Side-chain substitutions in a minibinder against a CBS domain-containing protein

The target was a CBS domain-containing protein from Alphaproteobacteria, possibly represented here by only one of its domains. The site was mostly helical, with a hydrophobic surface formed by V24, A27, L30, I56, V57, I60, A61 and L68. Charged residues, including D31, E53, R54 and E65, lay around it, and the site extended to a patch that included M96, R100 and I119.

Target sequence: MRVEDILSVKGSSVVTIADGCPLVEAAQVLDSHAIGALVVVDNANRPVAVLTERDIVREIAVNGEASLNRSVANAATPSFVTAMPDESIESVMLRMTDRRVRHLPVLDPQGSLAGIISIGDVVKSKIADAEAQTAAMRQYIQS

Starting binder, 82 residues: DDDDDDDDEVRAFAAFAEAIRRMIRRISGRPGSRYARRAQRIVQSFRRNPSVSLMAEVLRQMRSVLQALLDDDDDDDDFFRR

Here is the predicted structure of the unmutated complex.
Amino acid sequence: MRVEDILSVKGSSVVTIADGCPLVEAAQVLDSHAIGALVVVDNANRPVAVLTERDIVREIAVNGEASLNRSVANAATPSFVTAMPDESIESVMLRMTDRRVRHLPVLDPQGSLAGIISIGDVVKSKIADAEAQTAAMRQYIQS
Amino acid sequence: DDDDDDDDEVRAFAAFAEAIRRMIRRISGRPGSRYARRAQRIVQSFRRNPSVSLMAEVLRQMRSVLQALLDDDDDDDDFFRR
């Protein structure tokens, strides 16, 4: 199972946000789309970071009312870790664990944004594979 | 005019506070989490009597919930344990 296979099922659309955007607006974008992460883009529309719900709540916990005046750039995850479409799901799980991230933007070899994958997407895919293998085994035994 | 500006500000703040409440519920991962219930009471109390003067207190109360949630989340996050 590869990253591109998961994107084909969940969809490859990604919600982006400018690094200068107010954090309050970013919170509303996450909430309105019911998603856990945004891809942060710079003035050239290049992906540069990920902003997650955990980043927003941590910002508020640390800075309180001052958070209302801060931007996406101030709160976004400081390291930018990505995945490639042809990459195995096992490699992605290891990277998420090693780098301590729950979301990876998917960039093609040209650097274009192809999607975003979460640990929940990976786990759901592995559960579906296990259920399919169990069903195939039972059908073979019962025939 | 000033009253209209305050109404818009209060409405925008209420929407933001509601977004934070939903984030708390998702991060806590459990239905009926004590953090989700505390956040719900804070937002409901504001909605019953919304005003610009109450926004700072709502944020202070919400900050307290978030600090406690993040302390528990760091301790209970098996995904990132070594």

The binder met this site with its first and third helices. The first presented F16, A19, I20, M23 and I27, along with R22 and R26, which paired with target D31 and E53. The third presented L59, R63, L66, Q67, L70 and D73, while F79 and F80 in the tail reached the outlying patch. Nothing was measured in an assay, so all the structures and effects on binding are a model's predictions. Each design was made from, and compared with, the best one so far, called the baseline.

Substituting M to K at position 23 was predicted to diminish binding sharply. In the first helix, the methionine had rested against target A27, L30, E53 and I56, whereas the lysine variant could not be placed reliably on the target. Lysine is similarly long and flexible, but it ends in a charge that is costly to remove from water. The nearby acid of target E53 was probably too little compensation for such greasy surroundings.

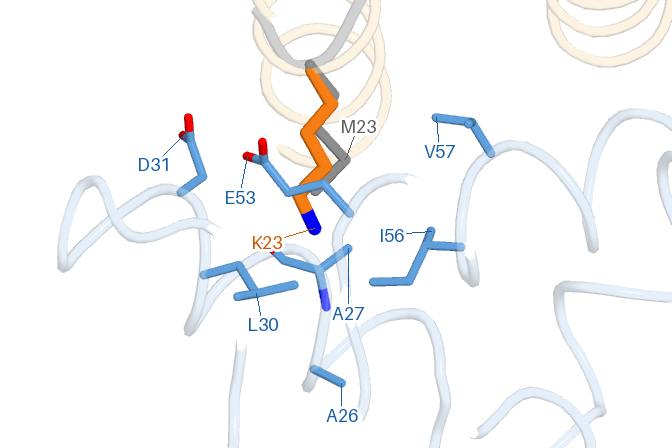
M to K at position 23, shown in the baseline's pose near target A27, L30, E53 and I56, with the old side chain gray, the new one orange and target residues blue. Each close-up shows one of several predicted models, with close polar atoms joined by dashes; the text follows the consensus of the predictions, so the two can differ.

A to K at position 19, a helical turn away, came out far behind in the prediction. The binder's alanine had sat against target D31, and with lysine there was no dependable model of the complex. A lysine beside an aspartate might look attractive, but binder R22 already paired with that acid, and a long side chain may not have fitted where a methyl group had.

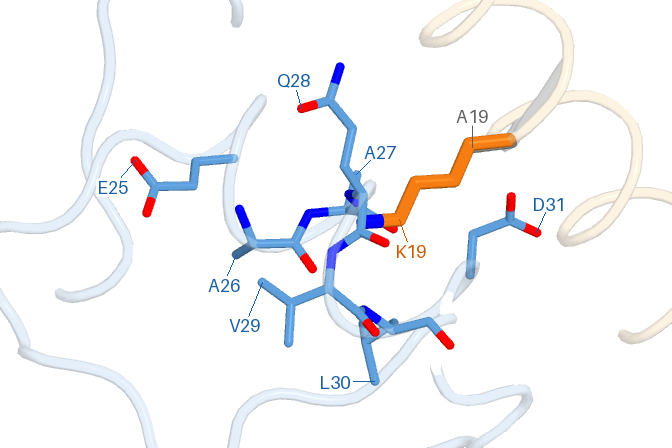
A to K at position 19, shown in the baseline's pose near target A27, Q28 and D31.

The design with R to S at position 26 was expected to hurt binding badly. This first-helix arginine had lain against target E53 and formed a salt bridge with it, and without it the binder's placement became uncertain. Serine has neither the reach nor the charge to do that job, which suggested that the pairing helped hold the helix in place.

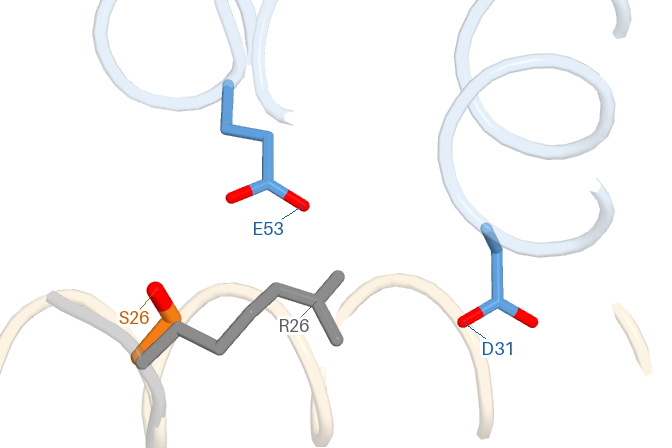
R to S at position 26, shown in the baseline's pose with target D31 and E53.

A to I at position 12 was predicted to boost binding, and this design became the baseline. Early in the first helix, the alanine had only grazed target Q28, while the isoleucine brushed both Q28 and V24. The larger hydrocarbon may have covered a little more of the hydrophobic surface's edge, although such light contacts offered only a partial explanation.

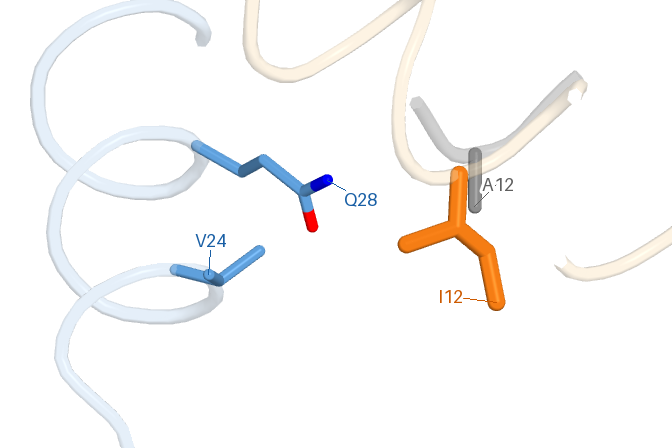
A to I at position 12, with target V24 and Q28.

In the third helix, L to F at position 69 came out behind in the prediction. The leucine had made no persistent contact with the target. The phenylalanine just reached target V57, while binder I27 lost its packing on that same valine. The ring may have disturbed a useful contact while offering only a glancing one in return.

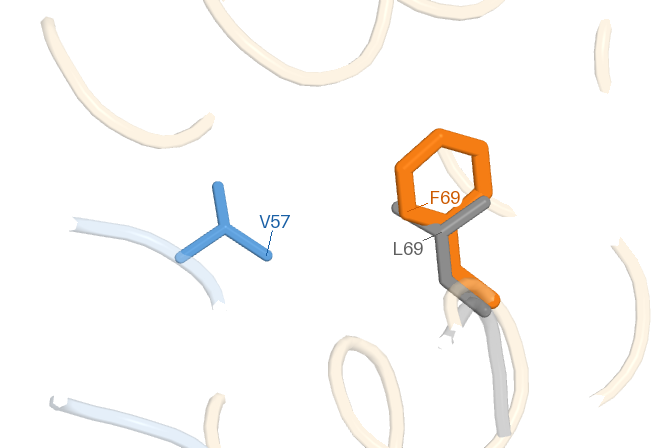
L to F at position 69, with target V57.

Exchanging I to L at position 27 was expected to hurt binding. Both side chains lay against target R54 and V57, but in the variant the neighboring binder R26 no longer packed against target E53. Moving the branch point farther from the backbone may have altered the fit at this end of the first helix.

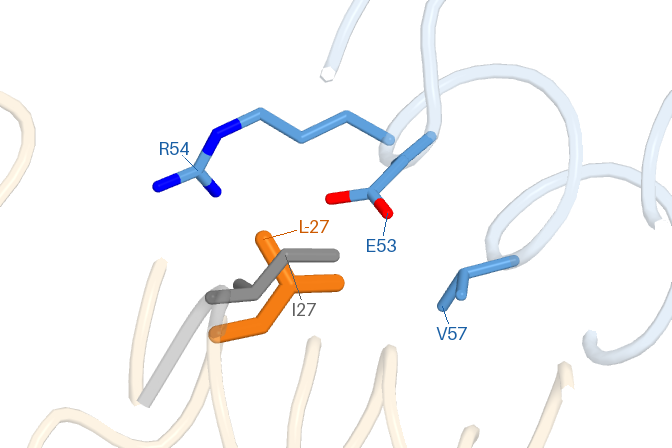
I to L at position 27, with target E53, R54 and V57.

With A to P at position 56, the model predicted greatly diminished binding. Near the start of the third helix, the alanine had only skimmed target E65, and the proline made fuller contact with it, so the contacts did not explain the loss. Proline restricts the backbone and lacks an amide hydrogen, which this version of the helix may have accommodated poorly.

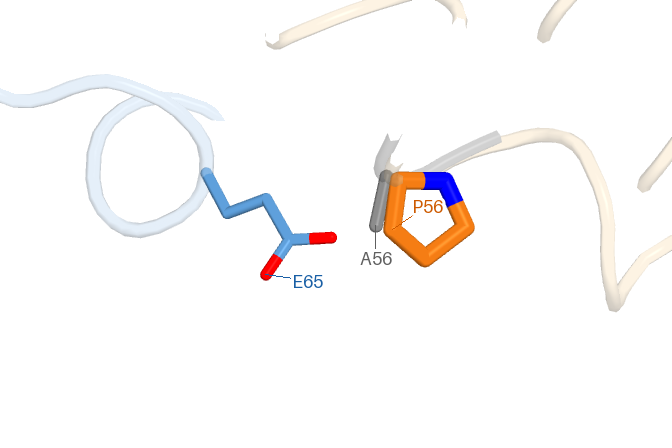
A to P at position 56, with target E65.

L to Y at position 66 was expected to hurt binding severely. The leucine had pointed from the third helix onto target V57, I60 and A61, and the tyrosine design yielded no trustworthy arrangement of the two chains. A rigid ring with a polar hydroxyl was plausibly too much to fit against that nonpolar stretch of target helix.

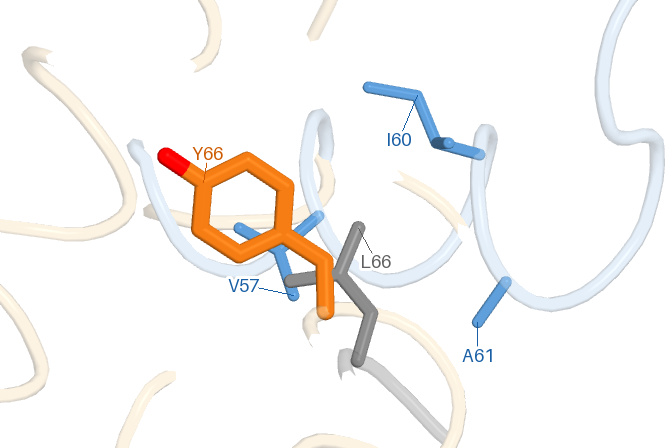
L to Y at position 66, shown in the baseline's pose with target V57, I60 and A61.

L to M at position 66 also finished far behind in the prediction. In place of the leucine's packing on target V57, I60 and A61, there was again no convincing binding geometry. Methionine is nonpolar and close to leucine in volume, so hydrophobicity alone was apparently not enough, and its extra length may have been hard to house.

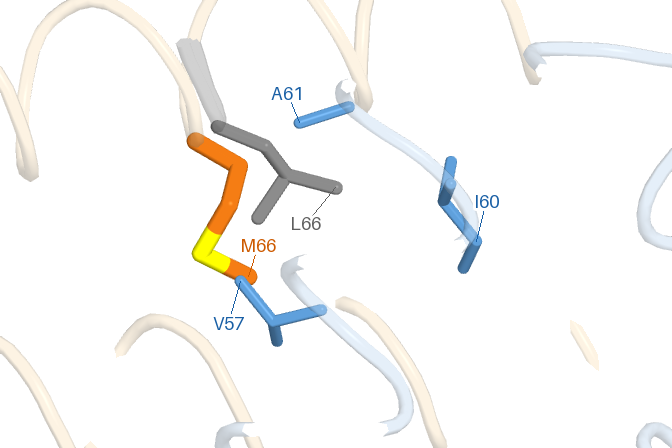
L to M at position 66, shown in the baseline's pose with target V57, I60 and A61.

A to L at position 17 came out ahead in the prediction and joined I12 in the baseline. Neither side chain at this first-helix position touched the target consistently, but the variant gained a backbone hydrogen bond between binder A15 and target Q28. The benefit was presumably indirect, perhaps through packing within the binder that adjusted how the helix sat.

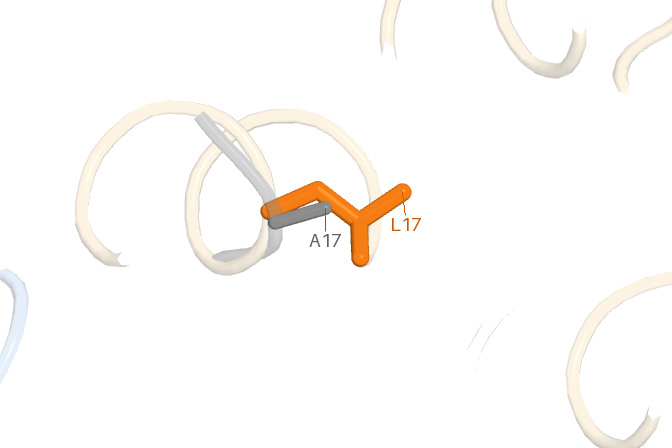
A to L at position 17, with no target residue close enough to be drawn.

Q to R at position 40 left predicted binding essentially unchanged, and the baseline kept its glutamine. This residue lay in the second helix and had no lasting contact with the target in either form, so the added positive charge had no evident partner there.

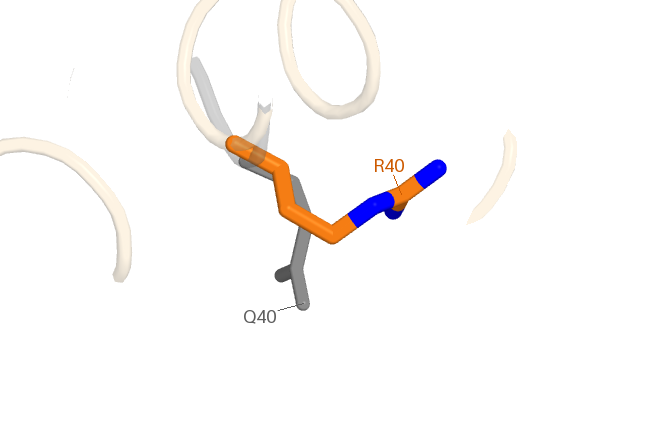
Q to R at position 40, with no target residue near enough to show.

The L to V substitution at position 66 was predicted to diminish binding greatly. The valine kept the leucine's contacts with target V57 and I60 and added A61, while binder F13 gained target L68 and binder R63 gained target I60. In the tail, however, F79 lost target R100 and V101, and F80 lost target I119. Those losses may have outweighed the gains. Valine also branches next to the backbone, which favors a helix less than leucine does and may have fitted awkwardly here.

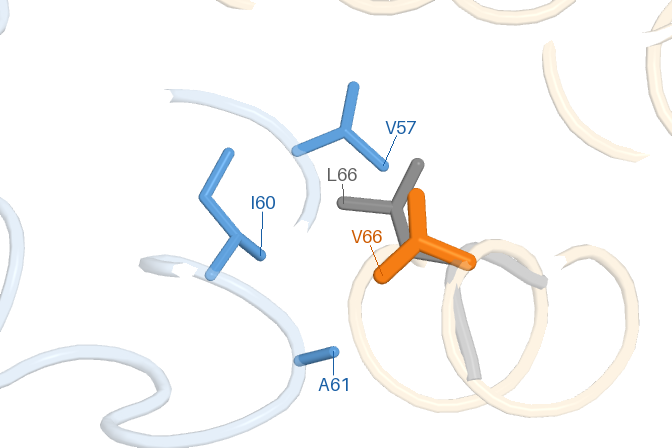
L to V at position 66, with target V57, I60 and A61.

D to A at position 8 came out about level in the prediction and was not kept. At the acidic start of the first helix, neither residue engaged the target steadily. Binder A19 lost its contact with target A27, with no apparent cost.

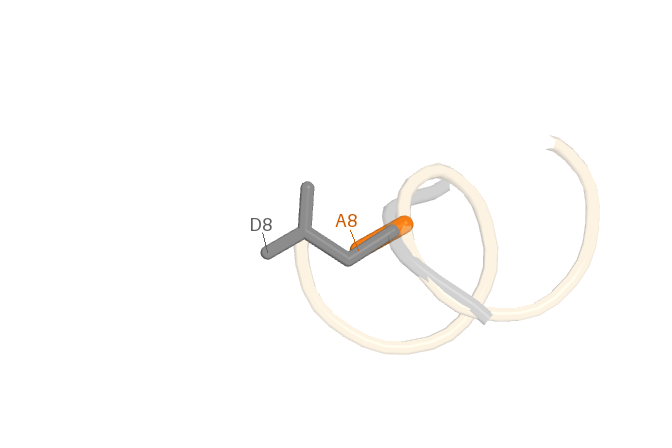
D to A at position 8, with no target residue within drawing range.

Replacing I to L at position 20 was expected neither to help nor to hurt, so the isoleucine stayed. Both side chains packed on target I60, although binder A19 again slipped off target A27. Unlike position 27, this spot seemed to accept either shape of hydrocarbon.

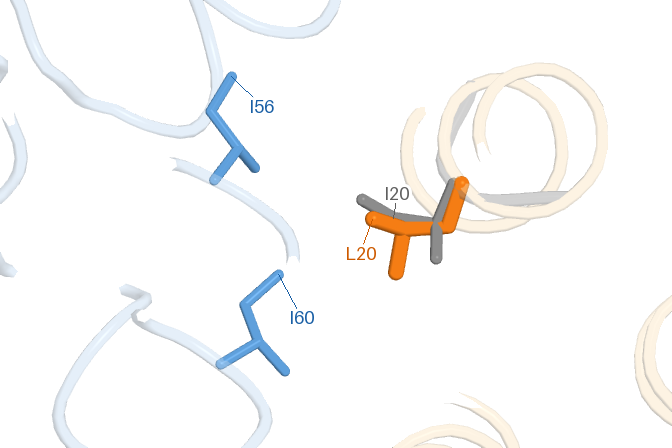
I to L at position 20, with target I56 and I60.

R to E at position 63 fell far behind in the prediction. From the third helix, the arginine had hydrogen-bonded to the backbone of target A61 and V62 and lain against A61 and G64, but the glutamate design had no well-defined placement. The carbonyls exposed at the end of a helix, as here in the target, suit a positively charged hydrogen-bond donor. Glutamate could not donate those bonds and was probably repelled, with target E65 also nearby.

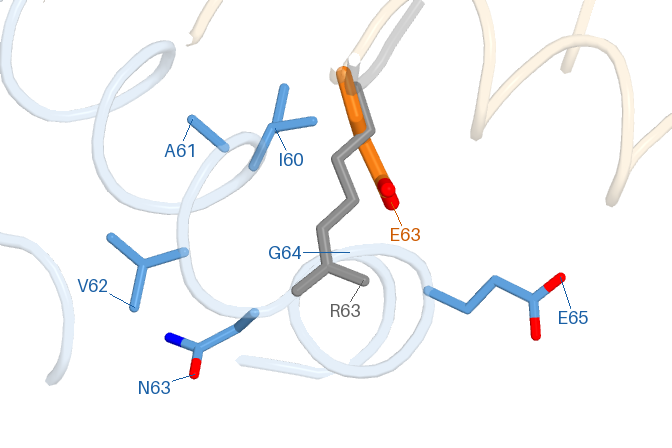
R to E at position 63, shown in the baseline's pose near target A61, V62, G64 and E65.

L to A at position 66 was predicted to boost binding, and it entered the baseline alongside I12 and L17. The leucine had packed on target V57 and I60, whereas the alanine sat on I60 and A61. Binder I24 now reached target V57, M62 reached target I60 and F13 reached target L68, although binder R26 lost its packing on target E53. A small side chain may have let the helices settle so that neighbors could cover the surface. Size alone could not explain why valine fared so much worse than leucine, but alanine combines minimal bulk with a strong preference for helices and no branching.

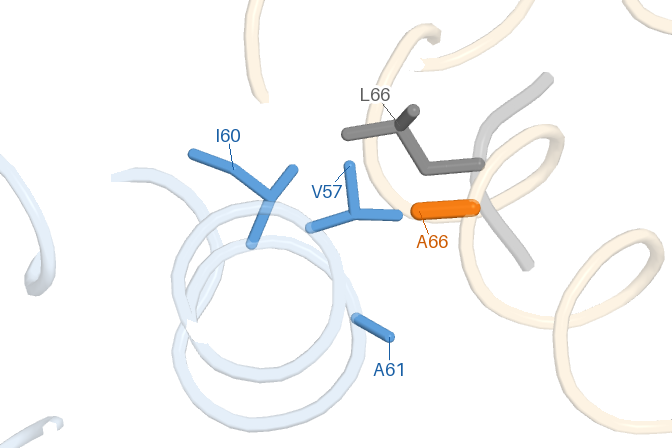
L to A at position 66, with target V57, I60 and A61.

On this baseline, A to P at position 56 made no appreciable difference to predicted binding and was not adopted. As before, proline turned a light touch on target E65 into fuller packing, yet the earlier heavy penalty was absent. The binder had since acquired L17 and A66, and either or both may have changed its tolerance, though the local contacts did not show how.

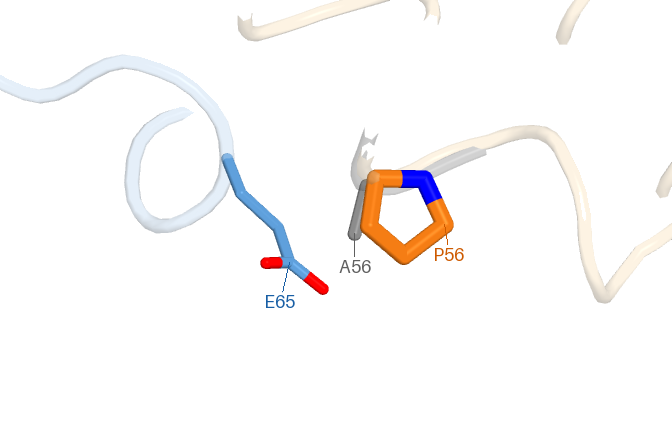
A to P at position 56 in the binder carrying L17 and A66, with target E65.

D to A at position 7 was neutral in the prediction, and the baseline stood. Neither residue held a contact with the target, which suggested that this charge at the start of the first helix, like its neighbor at position 8, was individually dispensable.

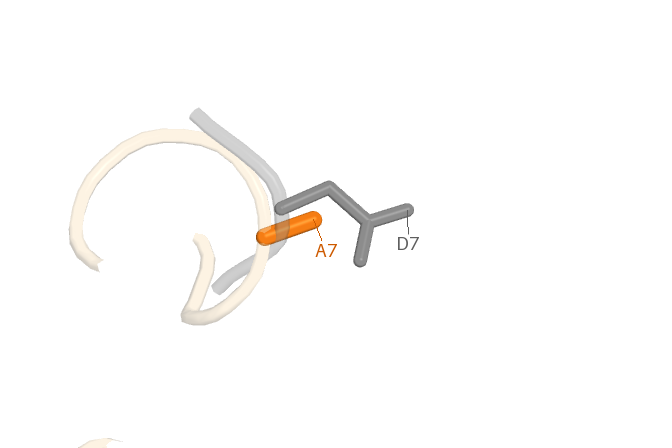
D to A at position 7, with no target residue close enough to appear.

The best design overall carried A to I at position 12, A to L at position 17 and L to A at position 66. It came out far ahead of the starting binder in the prediction, with a confidently modelled interface.

Final binder: DDDDDDDDEVRIFAAFLEAIRRMIRRISGRPGSRYARRAQRIVQSFRRNPSVSLMAEVLRQMRSVAQALLDDDDDDDDFFRR

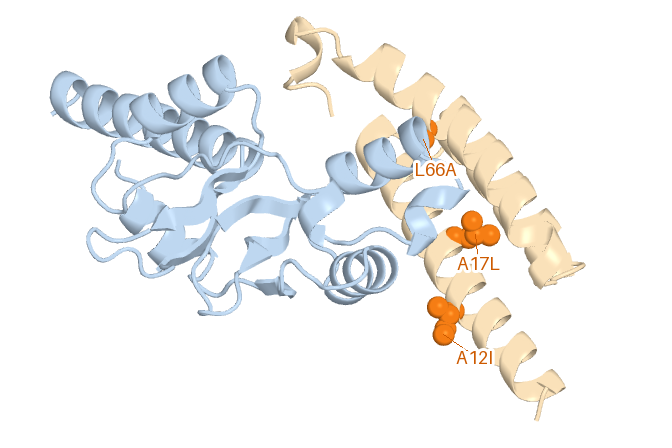
The whole final complex, with the target pale blue, the binder pale orange and the side chains that differ from the start as orange spheres.

Taken together, the predictions favored a closely fitted nonpolar center. Binder F13, F16, M23, I24, I27, L59, M62 and L70 covered the target surface running from V24 and A27 across V57 and I60 to L68. Methionine was preferred to lysine at position 23 and isoleucine to leucine at 27, while 20 accepted either isoleucine or leucine. Alanine was the best residue tried at both 19 and 66. Larger hydrocarbons helped at 12, on the rim, and at 17, away from the target.

Around that center, the predictions favored arginine at binder position 26 for target E53, and at 63 for the backbone of target A61 and V62. The final model also paired binder R22, R60, D73 and D76 with target D31, E65, R54 and R100, respectively. Binder Q67 hydrogen-bonded to the backbone of target A61, and the tail phenylalanines covered target M96, V101, R102 and I119, although none of these binder residues was itself varied. On this evidence, the things to avoid were lysine at 19 or 23, serine at 26, an acid at 63, tyrosine, methionine or valine at 66, and phenylalanine at 69. Proline at 56 was at best neutral for predicted binding and, depending on the rest of the binder, could be very costly.